The target is a bacterial amino acid transporter, or possibly one domain of it.

Target sequence: MADAEHLIVVPDNIHPWNLVFEVADATDSKAWVLVGGLMVHAHAIRAGVNPPRPTGDIDLLMNMGVHQISAVAGPLQQLGFRPLEPVGGGPLHRFVREDDIVDVMVGTQVRARWAQREVLQVPGARQALARVDWYALQGQTRHVRISVPDELAGKCQGG

Starting binder sequence: MNFKFKDKKAKKFKKKMEKLKEKGASLAEFLRAMADFFSKNKKFRFLAIGFWAETRDYFKKKQ

Folding the sequences together gives this model.
């Protein structure tokens, strides 16, 4: 409740939102920021629209200024996720449990290792982590708090 | 954030968003188009931040 927090109602028993609840319960959600397609869905629900059913992956950007990669990678492995070896030996980012996929990434200013491999760096992380919106996700039986990049990442003000 | 739109898919999607603006599409149409694009094209996932900011700014100016 300290920062602007937006309540959204999402299904806690339907993929991929059920996985978001599971990860948020197993980690300190201040350690990561939800990015990618589910970020867009969260904003759509907040705006009162009914977006199409989301698919696939959970994309997490690590907040390495306060946390280590183990703050997310460890709990993911305890939940049964295993790091997937990238084809061609590139950087690690994908954790898989059966058909569930969680991608974990860091910014280009950060180097992190897990399982003796470098974690994938992505551009834009500094802007995304500089300012976030906090969402209270209310499910049928659970609630969690997560952060996403705010709608005005950077200097731009609305209107 | 200075992403380059080198890929044909990313350039095409940016043009699609401009056409949505031209025809006065609703916020729901923008958000659906973005959700579809980024779920199918994960390598562009950080462009979602910029496209979302642009979409919100566009709709605030219409008020």
């Amino acid at each position: 409740m300290a920062d602007a927090e937006h309540l959204i109602v999402v299904p806690d028993n339907i993929h991929p939102w059920n996985l978001v609840f599971e990860v948020a319960d197993a980690t300190d959600s201040k350690a990561w920021v939800l990015v990618g397609g589910l970020m867009v869905h969260a904003h759509a629900i907040r705006a009162g629209v009914n977006p199409p059913r989301p698919t696939g992956d959970i994309d997490l950007l690590m907040n390495m200024g306060v946390h280590q990669i183990s703050a997310v990678a460890g709990p993911l492995q305890q939940l049964g996720f295993r790091p997937l070896e990238p084809v061609g030996g590139g950087p690690l980012h994908r954790f898989v449990r059966e058909d569930d996929i969680v991608d974990v990434m860091v910014g280009t200013q950060v180097r992190a290792r897990w399982a003796q491999r470098e974690v994938l760096q992505v551009p834009g992380a500094r802007q995304a982590l500089a300012r976030v919106d906090w969402y209270a996700l209310q499910g049928q039986t659970r609630h969690v708090r997560i952060s996403v990049p705010d709608e005005l990442a950077g200097k731009c003000q609305g209107g | 954030m200075n992403f380059k739109f080198k890929d044909k898919k990313a350039k095409k999607f940016k043009k699609k968003m401009e056409k949505l603006k031209e025809k006065g599409a609703s916020l729901a149409e923008f958000l659906r188009a973005m959700a579809d694009f980024f779920s199918k094209n994960k390598k562009f996932r950080f462009l979602a931040i910029g496209f979302w900011a642009e979409t919100r700014d566009y709709f605030k100016k219409k008020q």

All structures and changes in binding described here are computed predictions, not laboratory measurements.

The first mutant combines L27F and L31W, in the binder's second helix, with R56K in its third. The model cannot place the starting binder reliably on the target, so the old residues have no known partners. Together the substitutions are predicted to impair binding. The mutant's position is just as uncertain, leaving no contacts to explain the result, and the starting sequence remains the working design.

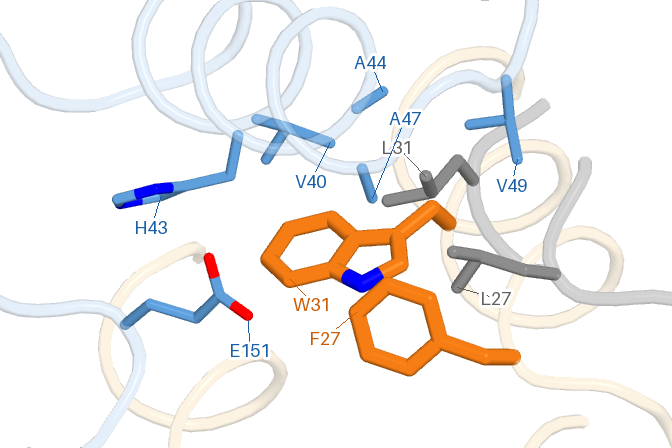
Binder substitutions L31W and L27F near target V40, H43 and A44, with old side chains in gray, new ones in orange and target residues in blue. Only one of the repeated predictions is pictured each time, with dashes for its possible hydrogen bonds; the discussion ignores those that don't recur across predictions.

A53L enlarges a third-helix alanine that likewise has no known partner. This substitution is expected to enhance affinity greatly, and the mutant becomes the working design. The binder now takes up a defined position, with L53 against target Q127. Leucine suits a helix and reaches farther than alanine, so it probably supplies a nonpolar contact that helps seat the binder.

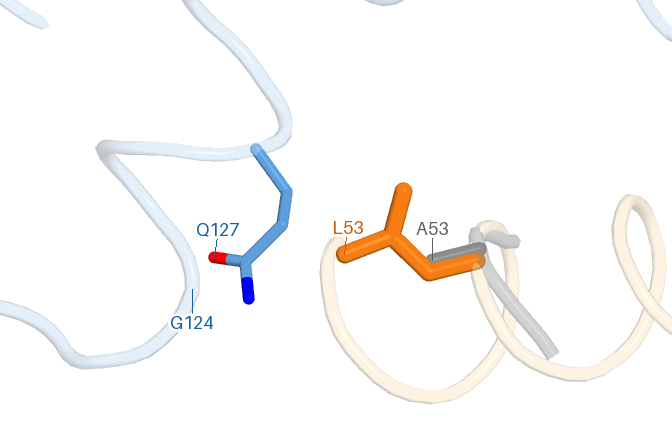
A53L beside target G124 and Q127, with the old binder laid onto the new pose.

Next, L27K replaces a second-helix leucine that rests against target L152. The mutant is predicted to bind better, and it is carried forward. The lysine keeps that contact, extends to target K155 and C156, and hydrogen bonds to the backbone of L152. Elsewhere, binder L31, M34 and F38 settle against target V49, V40 and G37, respectively. Lysine likely suits this spot because its hydrocarbon stem can stand in for leucine while its tip adds a polar interaction.

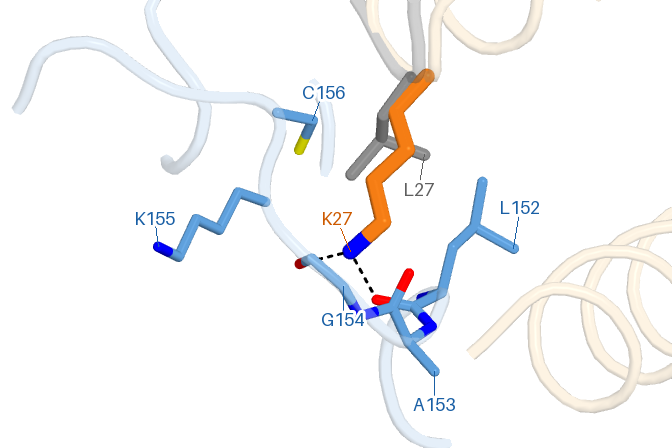
L27K and the target loop from L152 to C156.

Binder K42 sits in the loop between the second and third helices, touching target G56. Changing it to glutamine, K42Q, is expected to reduce affinity sharply, so the lysine stays. Q42 still meets G56 and even adds a hydrogen bond to target T55, but binder K27 loses target K155 and binder L31 loses target V49. The local contacts do not explain so large a penalty, though the lysine's positive charge may matter near the target's acidic D57.

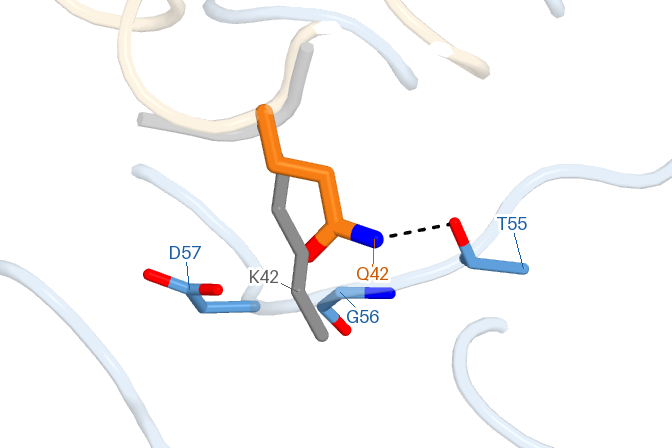
K42Q with target T55, G56 and D57.

M34Q swaps a second-helix methionine, which lies against target V40, for a polar residue of similar size. Binding is predicted to be much worse, and the substitution is dropped. Glutamine still reaches V40, but an amide is probably a poor partner for a valine. The second helix also loses contacts farther away: binder K27 gives up its backbone hydrogen bond and its contact with target K155, and binder L31 leaves target V49.

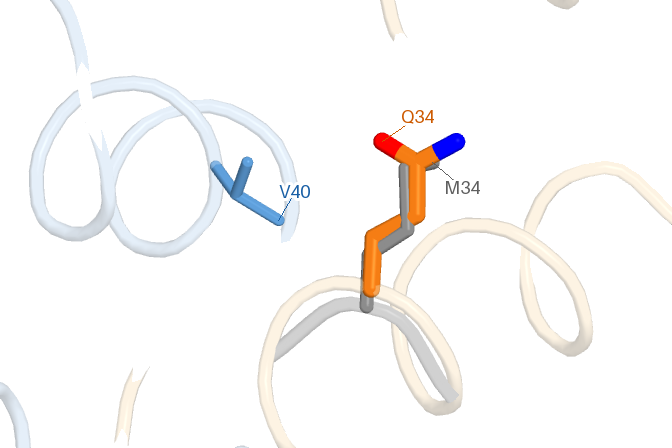
M34Q next to target V40.

R45A removes a well-connected side chain from the third helix. The arginine forms salt bridges with target D57, D59 and D103 and hydrogen bonds to target H93, although it also lies near the like charge of target R94. The substitution is predicted to impair binding severely and is not kept. Alanine only grazes target G36 and D59, and binder K27, L31 and R56 lose contacts too. The likely cost is leaving an acidic patch with no polar partner.

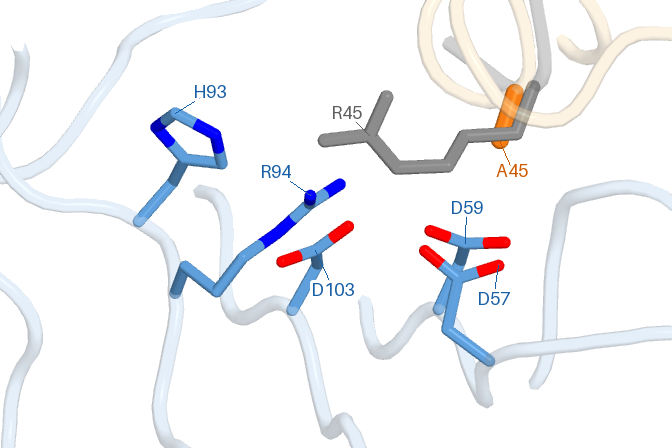
R45A among target D57, D59, H93, R94 and D103.

The next mutant makes F3M, R45S and I49L together. Binder F3, near the N-terminus, touches target P123; R45 holds the salt bridges just described; and I49, in the third helix, contacts target V35 and G124. The combination is expected to enhance affinity and becomes the working design.

M3 has no lasting contact, while L49 fits against target V35 and A128. S45 hydrogen bonds to target D59 and the backbone of G37. Binder K42 also gains target T55, though K27 loses its backbone hydrogen bond. No one substitution can take the credit, but the salt bridges are evidently dispensable in this setting, perhaps because serine offers a hydroxyl that alanine lacks.

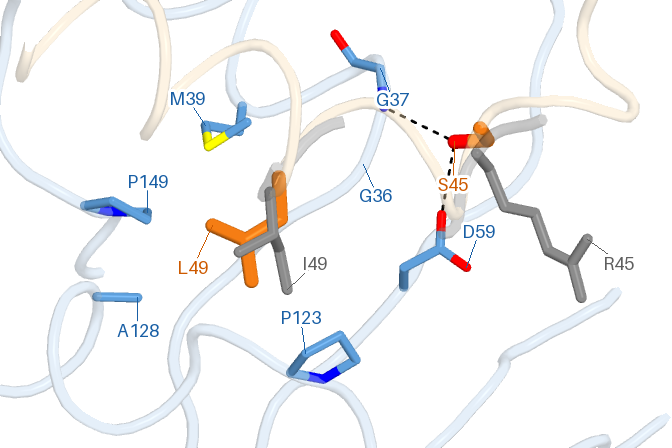
R45S and I49L with target residues including G37, D59 and A128.

F59L shrinks a phenylalanine, late in the third helix, that leans on target L152. Predicted binding is essentially unchanged, so the working design keeps F59. The leucine finds no steady partner. Binder K27 trades its contact with target L152 for a salt bridge to E151, binder L49 gains target P149, and binder R56 loses a hydrogen bond to the backbone of target Q127. These shifts may roughly cancel.

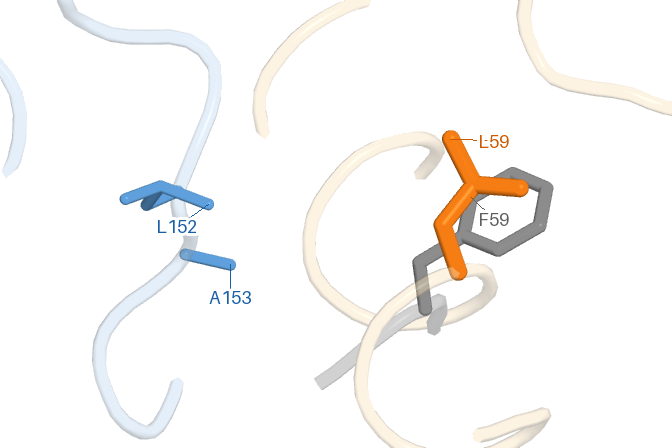
F59L beside target L152 and A153.

M1A, R32Q and A48L come as a set. Binder M1 touches target P123, R32 in the second helix brushes target V49, and A48 in the third sits against target G36. This mutant is predicted to bind far worse and is set aside.

A1 loses its contact, Q32 lies against V49, and L48 spreads across target G36, M39 and V40. Meanwhile binder F38 and S45 lose their interactions with target G37, and binder S39 leaves target P52. The larger leucine may wedge its neighbors away from the glycines, though the other substitutions could contribute.

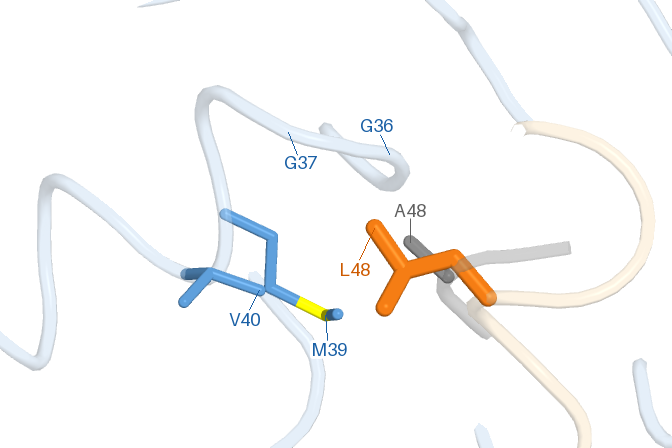
A48L against target G36, G37, M39 and V40.

Another mutant joins L31V, F38Y and Q63A. In the second helix, L31 nestles against target H43, A44 and V49, and F38 covers target G37; the binder's terminal Q63 has no regular partner. The set is expected to reduce affinity, and the working design stands. V31 keeps A44 and gains target L152 but loses H43 and V49. Y38 touches G37 and target V40, and A63 stays free. Valine's shorter reach and weaker preference for helices are plausible causes, but are not tested alone.

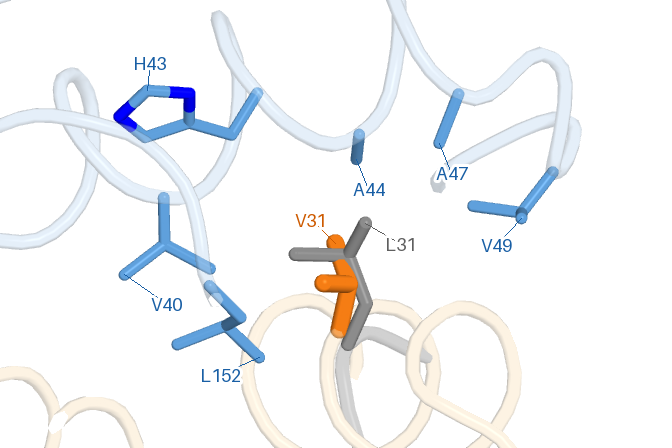
L31V with target residues including H43, A44, V49 and L152.

Binder S39, at the end of the second helix, touches target P52 and makes a backbone hydrogen bond with target T55. S39Y is predicted to impair binding, so serine is retained. The tyrosine lies along target P52 and R53, and binder K27 and F38 gain contacts, but the hydrogen bond to T55 is gone. A small residue probably allows the close approach that this bond needs.

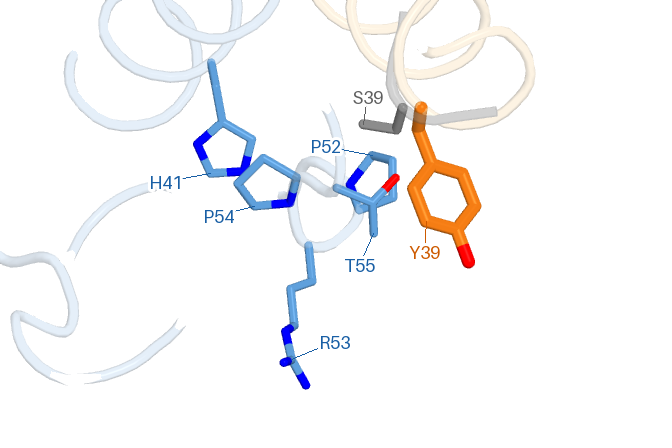
S39Y alongside target H41 and the loop from P52 to T55.

W52Y, T55V and F59L all alter the third helix. Binder W52 contacts target M39, H43, E151 and L152 and hydrogen bonds to the backbone of D150, while binder T55 and F59 both touch target L152. The three together are predicted to improve binding, and all enter the working design.

Y52 sits among target M39, H43, P149 and L152, with hydrogen bonds to H43 and the backbones of D150 and L152. V55 and L59 both meet L152. Binder K27 now has a salt bridge to target E151 along with its restored backbone hydrogen bond, and binder A28 reaches target C156. Since F59L alone was neutral, the gain probably involves tyrosine's richer hydrogen bonding, valine's better match to a leucine, or both.

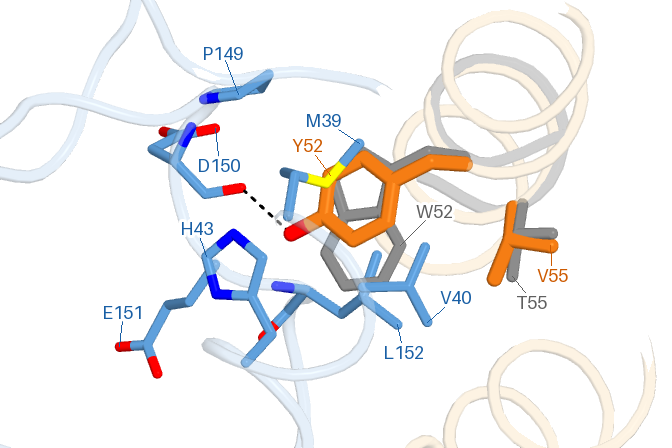
W52Y and T55V with target M39, H43 and the stretch from P149 to L152.

R56T shortens a third-helix arginine that makes a salt bridge with target D150, touches L152, and hydrogen bonds to the backbones of Q127 and R131, despite sharing R131's charge. Affinity is expected to fall, and the arginine stays. Threonine keeps only the L152 contact. Binder L49 and Y52 gain interactions, but K27 loses its backbone hydrogen bond and A28 leaves target C156. Arginine's long reach and polar tip appear to outweigh the nearby repulsion.

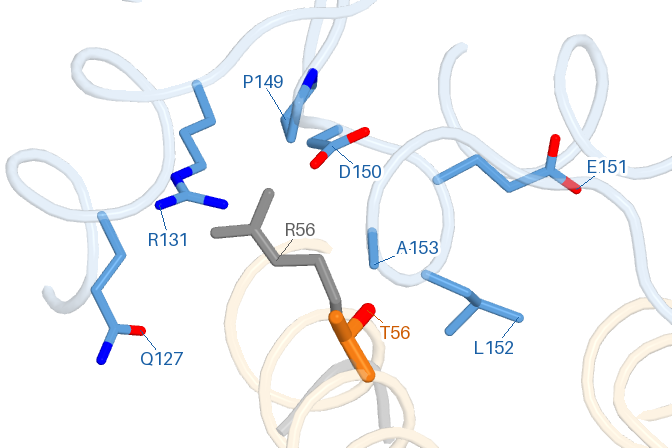
R56T with target residues including Q127, R131, D150 and L152.

K27E, L49F and R56L are tried together. Binder K27 engages target E151 and L152, L49 lies against target V35 and A128, and R56 bridges to target D150 and the nearby backbone. The mutant is predicted to bind much worse and is discarded.

E27 pairs with R46 instead of its former partners. F49 leaves V35 and contacts target G124, A128 and P149, while L56 merely rests against target E151. Losing positive charges beside the acidic D150 and E151, and adding a negative one, is a likely cause, although the phenylalanine may share the blame.

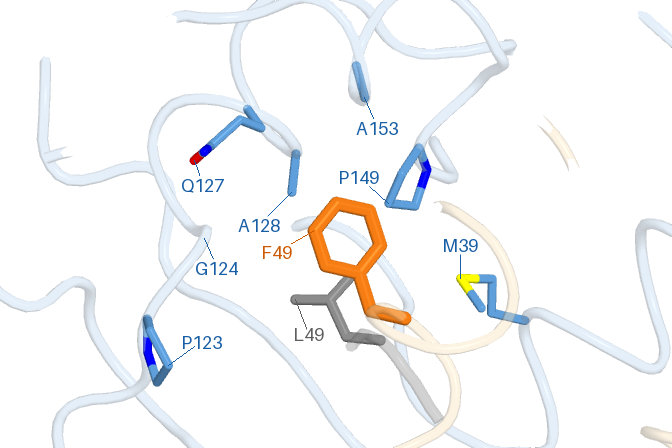
L49F with target residues including G124, A128 and P149.

The following mutant carries M1D, K42F and L49R. Binder M1 skims target P123 and G124, K42 touches target T55 and G56, and L49 occupies its site by target V35 and A128. These changes are expected to reduce affinity drastically, and none is kept. The model can no longer dock the binder with confidence, so any explanation is tentative. Arginine would bring a charge into a nonpolar site, and the mutant also removes the lysine whose replacement was costly before.

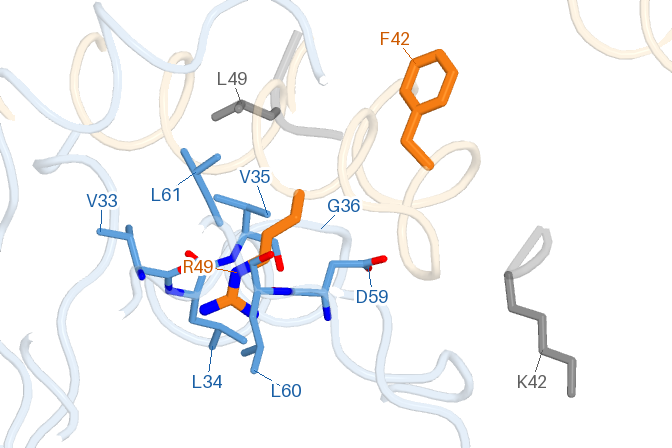
L49R and K42F near target V35, G36 and D59, with the variant laid onto the earlier design's pose.

F38I, S45T and L49V each introduce a side chain that branches next to the backbone. Binder F38 covers target G37, S45 hydrogen bonds to that glycine's backbone and to target D59, and L49 meets target V35 and A128. Binding is predicted to suffer heavily, so the working design is unchanged. No reliable pose emerges. Such branching may strain the helices or crowd the close fit around G37, but the individual effects cannot be separated.

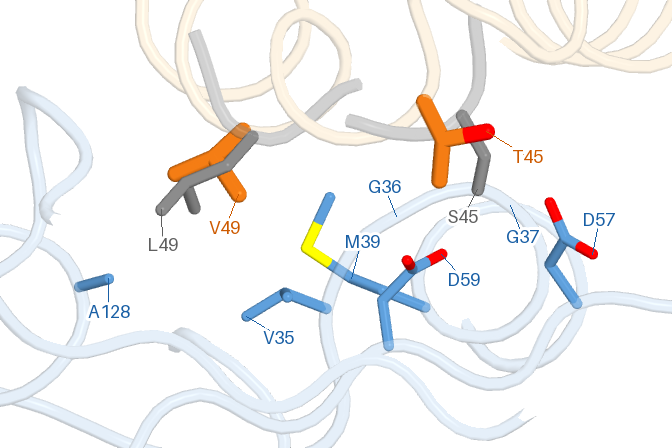
L49V and S45T with target residues including V35, G37, D59 and A128.

K27L, L49W and R56Q revisit the binder positions that engage target E151 and L152, V35 and A128, and D150, respectively. This mutant is predicted to bind far worse and is not adopted. Again the binder has no dependable placement. Both salt-bridging side chains are gone, and tryptophan may be too large for the leucine's site; either could contribute.

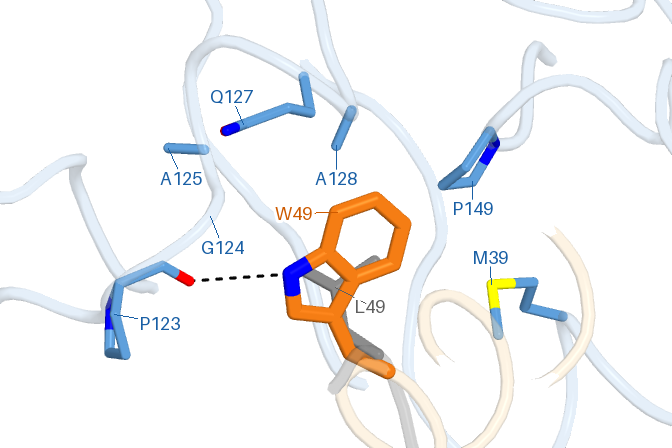
L49W near target residues including G124, A128 and P149.

Binder A35, in the second helix, makes only glancing contact with target V40, H41, P51 and P52. A35W is expected to reduce affinity sharply, so alanine remains. The model finds no convincing arrangement for the complex. Light contact with several surrounding residues need not mean spare room, and the large ring system probably keeps the helix from lying against the target.

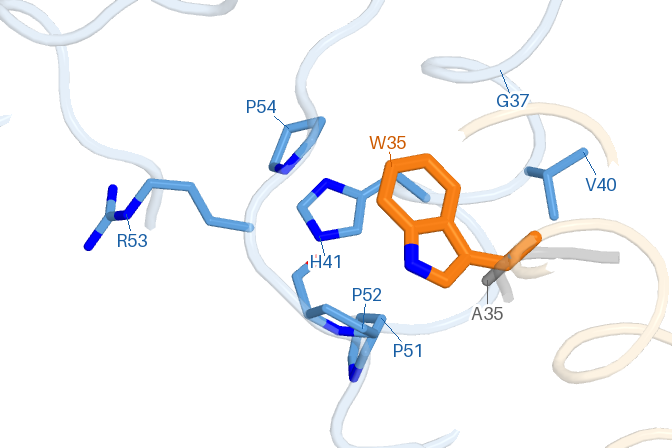
A35W amid target residues including V40, H41, P51 and P52.

V55I adds a carbon to the third-helix valine that touches target L152. It is predicted to leave binding about the same, and valine is kept. Isoleucine meets the same leucine and finds no new partner, which suggests that either nonpolar side chain is adequate here.

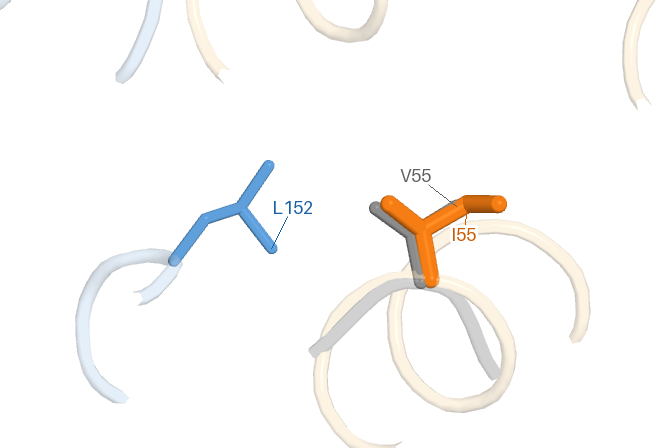
V55I next to target L152.

The best design overall carries F3M, L27K, R45S, I49L, W52Y, A53L, T55V and F59L. It is predicted to bind far better than the starting sequence, with a confidently modelled interface.

Final binder sequence: MNMKFKDKKAKKFKKKMEKLKEKGASKAEFLRAMADFFSKNKKFSFLALGFYLEVRDYLKKKQ

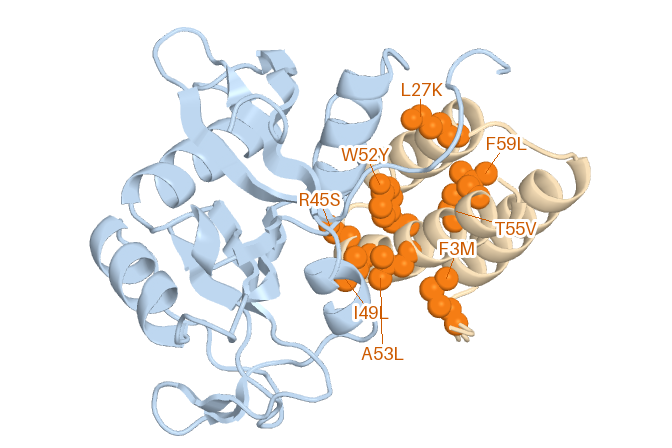
The final complex, with the target in pale blue, the binder in pale orange and the side chains that differ from the start as orange spheres.

For this target, the predictions favor a binder whose second and third helices surround target L152 with nonpolar surface, supplied by L31, Y52, V55 and L59. Binder position 55 also accepts isoleucine, and 59 phenylalanine. Long, positive side chains are favored at binder positions 27 and 56, where they reach target E151, D150 and nearby backbone. Tyrosine at 52 adds hydrogen bonds to target H43 and the same loop, though its benefit is seen only alongside other substitutions.

Leucine at binder position 53, by target G124 in the final model, gives the largest predicted gain. Leucine also suits 49, by target V35 and A128, although the alternatives there are tested only in combination. Across the rest of the interface, the predictions favor methionine at binder position 34, lysine at 42, and a polar partner for target D59 at 45, such as serine.

The changes to avoid are stripping those charges or polar groups, and adding bulk where the binder lies close to the target, at positions 35 and 39 and probably 48. A new contact or hydrogen bond often comes with worse predicted binding when interactions elsewhere are lost.